# Fitting a minibinder to a staphylococcal SH3 domain

How do you hold on to a surface made of β-strands and loops, where exposed backbone, aromatic rings and charges of both signs lie side by side? A binder has to cover the greasy parts while compensating each polar group that it takes out of water. That was the problem posed by our target, an SH3 domain-containing protein from Staphylococcus.

The target sequence was: DTIFDKNAKMSQWRQTDSGITFRNEMGRFKVTKDSGVAIYSEPNNDGKQFDTLKKGQYLIYDYKYINDGYVWVGFEKNGKRYYAQ

The starting design, a 93-residue minibinder, was: SPPPSPKAIRELRRELRRLRARIRRLEETGSAPPTGMELEVLVNLRIDGEWRTVWSPFNVGAKNLSPDELELALRANRAEAAGLEEALAEAEQ

Predicted complex (target, then binder):
């Protein structure tokens, strides 16, 4: 219990000015889906699909979002923010 | 920071319900529906009297977890649910 409280970047949910729920969270995800996982330009259903991660690939993320019925993770690549559902 | 909108509150409640159902499934079966991703979260654990940062399997597919993996997955999912409960409690004051 106290272990997760000491990972303080994970426990505080906040809102963007546009109302998207988010928090800092350091994590790693690995794609297990054969068809892959899409990478979006925004953490919402209207975001442009930018790329696709293939099965066996992973990335390290530093934000988690709750929006449009999904949980999204956010990461930075080459100075830009991207999102995986 | 701005207070949560009615939409954000609905999204938090929906996600909390999803997490609670996932926790029950993990408790009952040792597995959860596949999500297309295996998600690990960095957590601090006390191991042999020392704090260590380890990866916890948070969002695991359908196959059964080892006892250690299941423990970490449950801890991570329960912590997330508690955080959502706290956020909802603050929003509703």
């Amino acid at each position: 219990d106290t272990i997760f409280d000491k990972n303080a970047k994970m426990s505080q949910w906040r809102q963007t000015d546009s109302g998207i729920t988010f928090r800092n969270e350091m994590g790693r995800f690995k794609v297990t889906k054969d068809s892959g996982v899409a990478i979006y330009s925004e953490p919402n259903n209207d975001g442009k699909q930018f790329d696709t991660l293939k099965k066996g690939q992973y990335l390290i993320y530093d934000y988690k979002y709750i929006n449009d019925g999904y949980v999204w993770v956010g990461f930075e690549k080459n100075g830009k923010r991207y999102y995986a559902q | 920071s701005p207070p949560p909108s009615p939409k954000a509150i609905r999204e938090l409640r929906r996600e909390l319900r999803r997490l609670r159902a996932r926790i029950r499934r993990l408790e009952e079966t040792g597995s959860a529906p596949p999500t297309g991703m295996e998600l690990e979260v960095l957590v601090n654990l006390r191991i042999d009297g020392e704090w260590r940062t380890v990866w916890s399997p948070f969002n695991v597919g359908a196959k059964n977890l080892s006892p250690d993996e299941l423990e970490l997955a449950l801890r991570a999912n329960r912590a997330e649910a508690a955080g959502l409960e706290e956020a909802l409690a603050e929003a509703e004051q």

Every structure and every change in binding here was predicted by computation, and none was measured. Each mutant was made from the running best and compared with it.

## The second helix and the neighboring strand

Let's begin with A76F+L84I, in the binder's second helix, where Ala76 rested against the target's Phe4 and Leu84 against its Trp13. In this variant, the binder's predicted hold on the target was stronger. The pose shifted: Ile84 stayed on Trp13, while the binder's Phe76 and Ala79 met the target's Met10 in place of Phe4. Binder Trp55 lost target Gly27, and binder Ala87 lost Trp13. The nonpolar surfaces may have fitted better overall, though neither substitution could be credited alone. Both were carried forward.

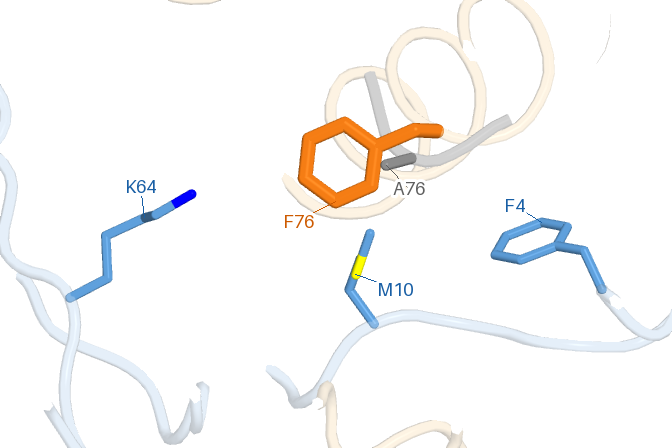
A76F near target Phe4, Met10 and Lys64, with the old side chain in gray, the new one in orange and target residues in blue. Here and below, any dashes link polar atoms that lie close in one sampled model; the text goes by what most predictions agree on, which may be fewer bonds.

L42I+L45I changed the binder's first strand, where Leu42 lay against the target's Met26 and Leu45 against its Phe4, Ala8 and Met10. The pair was expected to lower affinity sharply. The binder could no longer be placed reliably, so there were no new contacts to read. Isoleucine branches closer to the backbone than leucine, and that shape may have fitted poorly at either site.

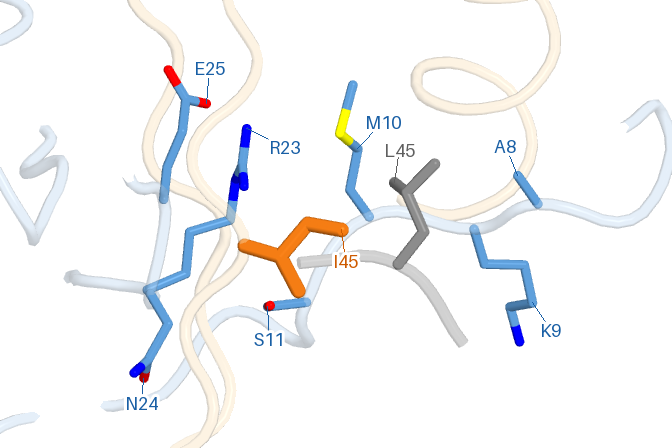
L45I, laid onto the earlier design's pose, with target residues including Ala8, Met10 and Glu25.

E80D shortened a second-helix glutamate that formed salt bridges with the target's Arg23 and Lys64, close to its like-charged Glu25. Predicted affinity for the target worsened greatly, and no dependable pose emerged. Aspartate kept the charge and removed just one methylene, so the likely problem was reach: the carboxylate had to extend as far as those basic partners.

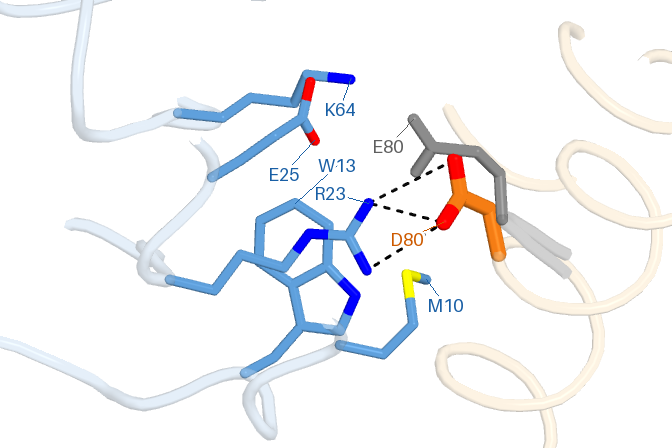
E80D with target Met10, Trp13, Arg23, Glu25 and Lys64.

## The strands and their flanking contacts

E38N+V43G took us back to the first strand. The binder's Glu38 made a backbone hydrogen bond with target Lys30, and its Val43 leaned on target Glu25. In the prediction, this form performed on a par with the running best, and it was not kept. The pose moved, with Asn38 just grazing target Lys33 and Gly43 target Arg28, while the binder's Phe76 and Ala79 left target Met10. The contacts did not explain why those losses cost so little.

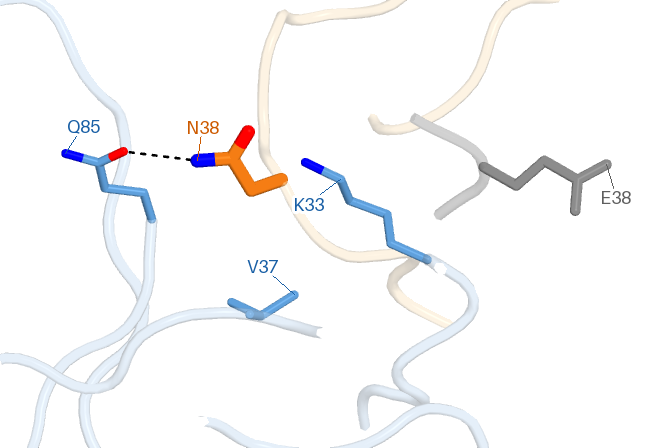
E38N, with the old binder laid onto the new pose, near target Lys33, Val37 and Gln85.

L12I+V43I altered the binder's Leu12, which sat in the first helix against target Thr21, along with Val43, the neighbor of target Glu25. In this variant, the modelled hold on the target was much weaker, and the binder's placement was uncertain. A β-branched residue may have suited the helix poorly, or the added bulk may have crowded the strand.

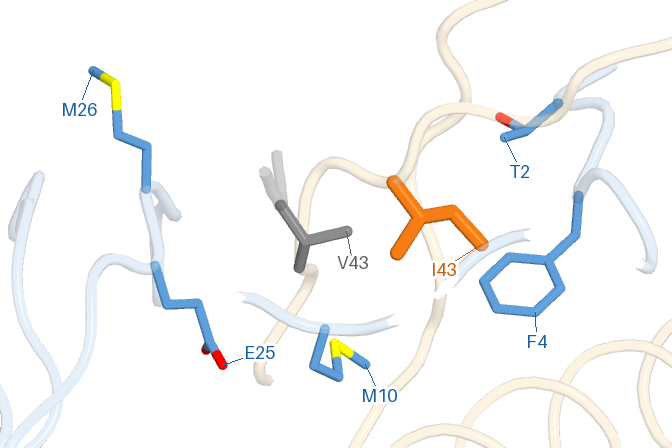
V43I, laid onto the earlier design's pose, with target residues including Phe4, Met10 and Glu25.

W55G+S56D lay in the binder's second strand, where Trp55 rested on the target's Thr2 and Ser56 skimmed its Thr2 and Phe4. These substitutions were expected to lower affinity by a wide margin, and they gave no trustworthy complex. Trading a large ring for flexible glycine could have cost both packing and strand stability, although the new negative charge could also have contributed.

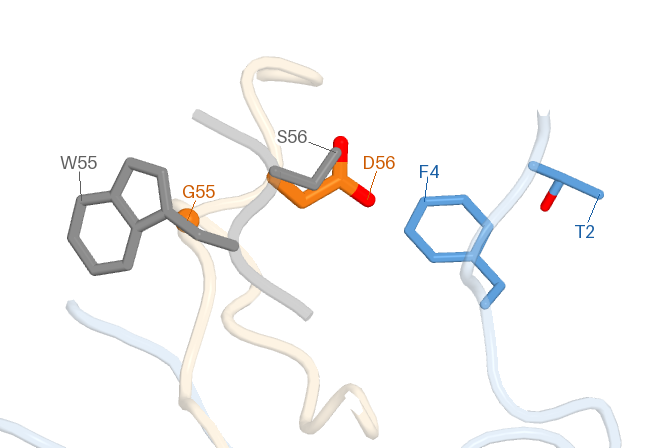
W55G+S56D with target Thr2 and Phe4.

P2L+L42M replaced the binder's Pro2, which touched target Gln15 from the N-terminal loop, and Leu42, which touched target Met26. Computed affinity worsened, and the pose was left unresolved. Both replacements were more flexible than the originals, so ordering them against the target may have cost more.

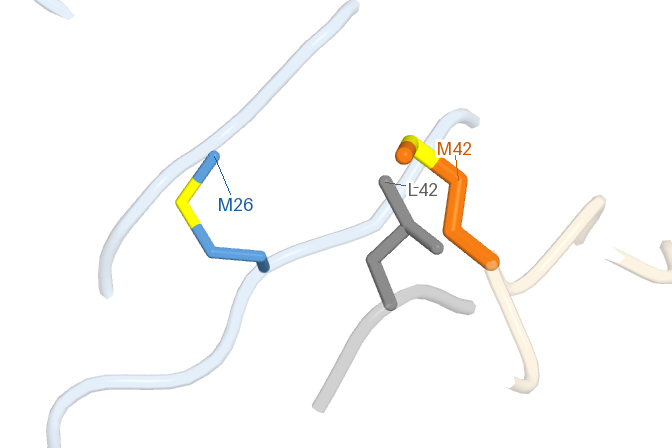
L42M beside target Met26.

## The helices and their polar partners

E11D shortened an acid in the binder's first helix. Glu11 lay against the target's Asn67 and Asp68 and hydrogen-bonded to the backbone of its Asp68 and Gly69, which brought like charges close together. Against the target, the E11D form was predicted to perform better than the running best, and it was carried forward. Asp11 kept those contacts without the close approach to Asp68's charge, although binder Leu12 lost target Thr21. The shorter side chain probably eased repulsion while still reaching the backbone.

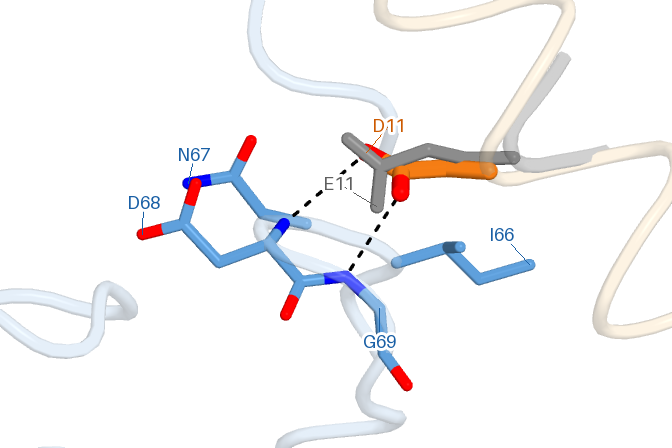
E11D with target Ile66, Asn67, Asp68 and Gly69.

R18A+L42F removed the binder's Arg18, a first-helix hydrogen-bond donor to the backbone of target Gly69, and enlarged Leu42, which by then only brushed target Met26 and Gly27. The predicted hold on the target was weaker. Neither new residue found a lasting partner. Binder Glu40 picked up target Tyr58, while binder Ser1 lost its hydrogen bond to target Gln15. The missing arginine or a poorly accommodated ring could have been responsible.

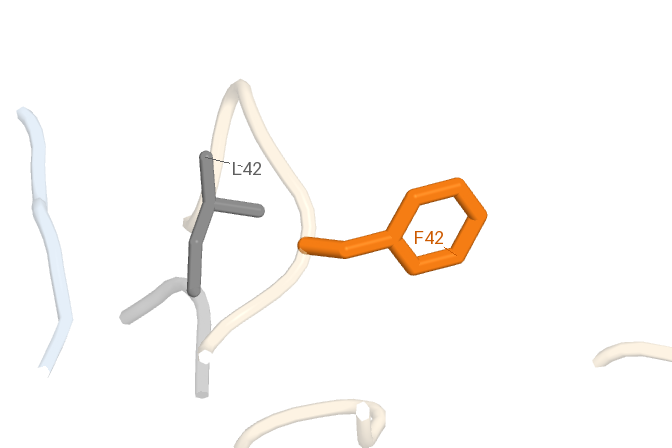
L42F, with the old binder laid onto the new pose and no target residue close enough to be drawn.

A8L+E80S involved both binder helices. Ala8 made only glancing contact with the target's Gln15, Gly19 and Thr21, while Glu80 paired with its Arg23 and Lys64. This mutant was expected to lower affinity severely, and it had no reliable pose. Losing the salt bridges would fit what we saw with E80D, but crowding by Leu8 could not be excluded.

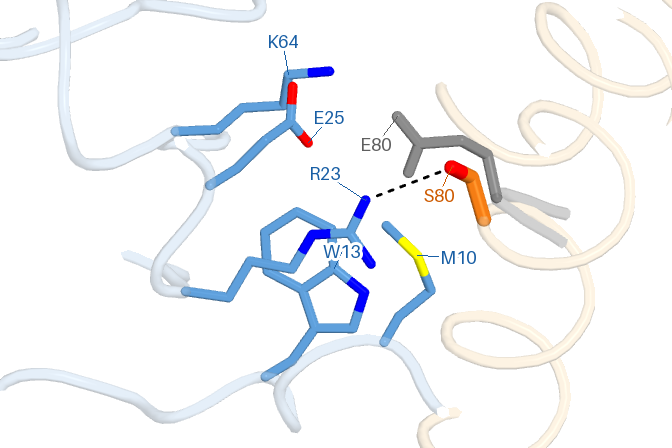
E80S with target Met10, Trp13, Arg23, Glu25 and Lys64.

## Along the first strand and around it

M37L changed the start of the binder's first strand, where Met37 touched target Val37. Predicted affinity was maintained, and the running best stayed as it was. Leu37 settled against the target's Phe29 and Val31 instead, apparently exchanging one hydrophobic fit for another of similar worth.

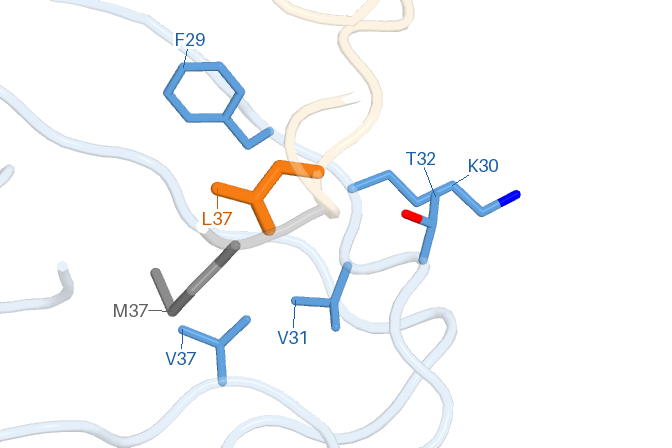
M37L, with the old binder laid onto the new pose, among target residues including Phe29, Val31 and Val37.

R18A+I47M again removed the arginine that bonded to target Gly69, this time alongside a change to first-strand Ile47, which had no consistent target contact. In the model, this form performed far worse than the running best and could not be positioned with confidence. Both mutants containing R18A had lost ground, which cast suspicion on that substitution, but neither isolated it.

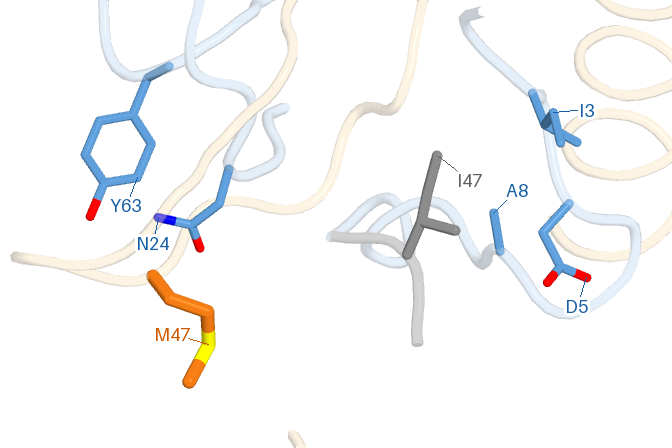
I47M, laid onto the earlier design's pose, with target Ile3, Asp5, Ala8, Asn24 and Tyr63.

S1T+R52M altered the binder's Ser1, which hydrogen-bonded to the backbone of target Gln15, and second-strand Arg52, which had no regular partner on the target. In this variant, the computed hold was weaker. Thr1 rested on target Arg14 without the hydrogen bond, and Met52 remained unengaged. The lost bond was a plausible cause, as was an indirect effect of removing the arginine's charge.

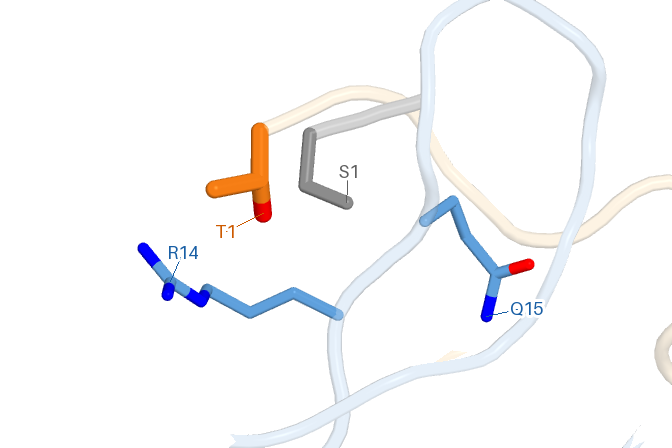
S1T with target Arg14 and Gln15.

L39S+F76A trimmed the binder's first-strand Leu39, which lay on target Phe29, and restored alanine in place of Phe76, by then only in light contact with target Phe4. The pair was expected to raise affinity greatly, and both substitutions were carried forward. Ser39 still touched Phe29, while Ala76 had no persistent contact. Binder Leu12 regained target Thr21, and binder Val41 met target Glu25. Less bulk may have let the surfaces settle together, though we could not say which substitution mattered. Evidently the phenylalanine introduced earlier was dispensable in this setting.

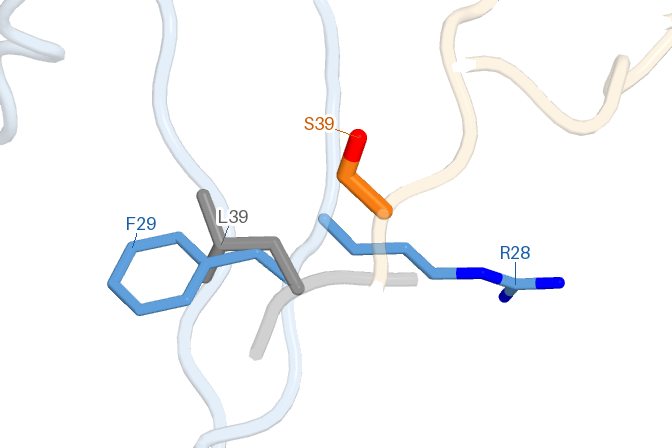
L39S, with the old binder laid onto the new pose, beside target Arg28 and Phe29.

M37L then came up in this new background, where the binder's Met37 contacted the target's Phe29 and Val37 and made a backbone hydrogen bond to its Thr32. Modelled affinity was about the same, and methionine stayed. Leu37 kept Phe29 and the hydrogen bond but lost Val37, again suggesting that either nonpolar side chain would serve.

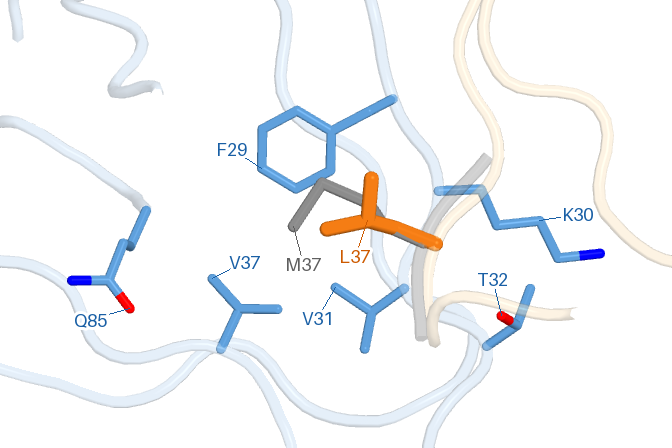
M37L with target residues including Phe29, Thr32 and Val37.

## The surfaces around the target's Ile66 and Phe4

E15D+L45P changed the binder's first-helix Glu15, which lay across target Ile66 and Val71, and first-strand Leu45, which touched target Phe4. This form was predicted to perform far worse than the running best, with no credible pose. Proline lacks a backbone NH and may have disrupted the strand, while aspartate offered less aliphatic chain to lay over the nonpolar patch.

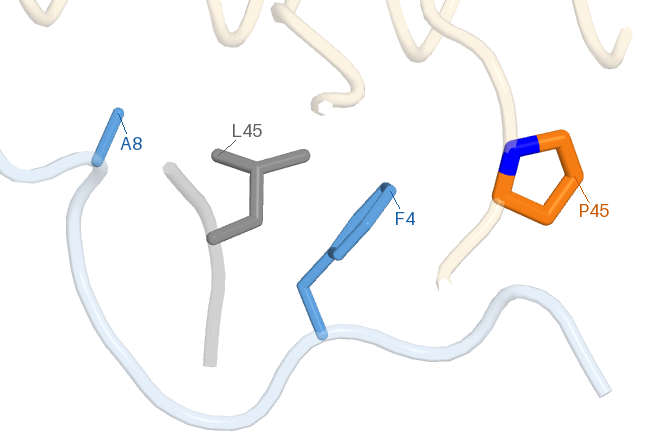
L45P, laid onto the earlier design's pose, with target Phe4 and Ala8.

L12H put a polar ring where the binder's Leu12 met target Thr21. In this variant, the predicted hold on the target was much weaker. His12 touched both Thr21 and target Ile66, but the binder's Ser1, Pro2 and Pro4 all lost target Gln15. The ring may have nudged the first helix enough to lift the preceding loop away, so that a local gain in contact came at a wider cost.

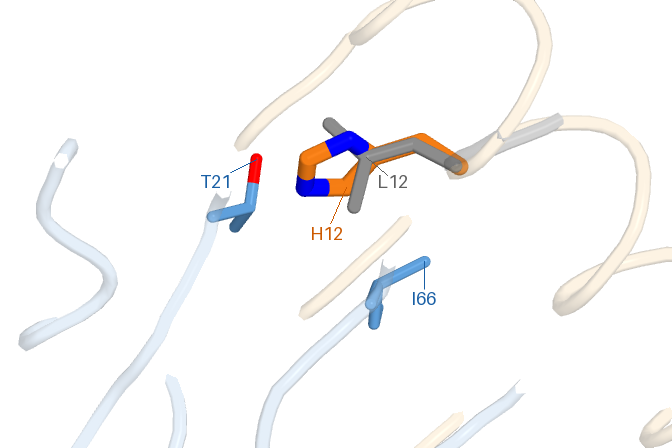
L12H with target Thr21 and Ile66.

G36V+R75W replaced the binder's loop residue Gly36, whose backbone hydrogen-bonded with target Thr32 and Lys33, and second-helix Arg75, which lay on target Phe4 and bonded to its backbone. The pair was expected to lower affinity. Val36 merely grazed Lys33, and Trp75 covered Phe4 and target Met10 without the hydrogen bond. The binder's Arg14, Met37 and Glu40 also lost contacts with the target's Gly69, Thr32 and Arg28, respectively. The extra nonpolar packing probably failed to repay the lost hydrogen bonds.

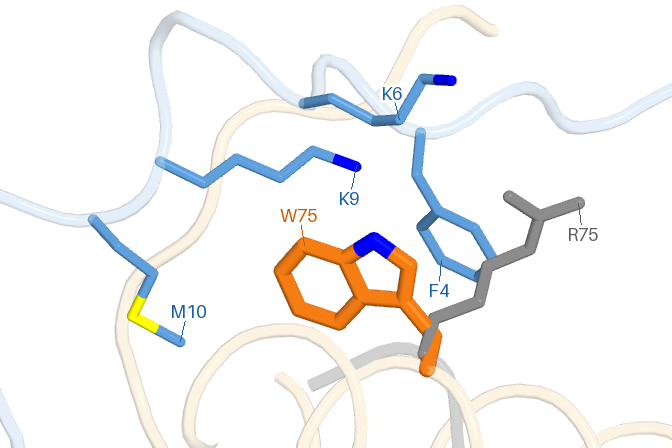
R75W with target Phe4, Lys6, Lys9 and Met10.

## The whole interface

The best design overall differed from the start by E11D+L39S+L84I. It was predicted to bind far better than the starting design, and its interface was modelled with confidence.

Its sequence was: SPPPSPKAIRDLRRELRRLRARIRRLEETGSAPPTGMESEVLVNLRIDGEWRTVWSPFNVGAKNLSPDELELALRANRAEAAGIEEALAEAEQ

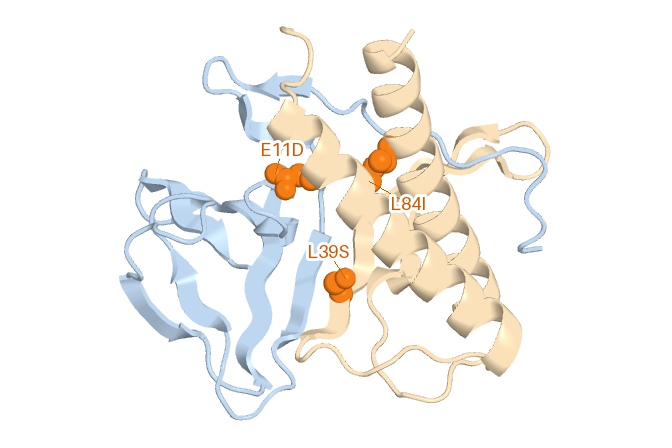
The whole final complex, with the target in pale blue, the binder in pale orange and the side chains that differ from the start as orange spheres.

So what did this target want? The predictions favored a binder that paired with its strand edge, using the backbone of Gly36, Glu38, Glu40 and Leu42 along the target's Met26 to Lys33, with a salt bridge from Glu40 to target Arg28. Binder position 37 accepted methionine or leucine, and small residues at 39 and 76 were favored as a pair. Nonpolar contacts flanked the strand, with binder Leu45 on target Phe4 and binder Ile84 on target Trp13.

The predictions also favored matching each acid's length to its surroundings: a short aspartate at binder position 11, beside target Asp68, and a longer glutamate at 80, reaching target Arg23 and Lys64. They preferred leucine at binder position 12, with the N-terminal loop resting on target Gln15.

The clearest things to avoid were a shorter acid at 80 and histidine at 12. With less certainty, because the substitutions came in pairs, the predictions also argued against replacing the binder's Gly36, Leu42, Leu45, Trp55 or Arg18.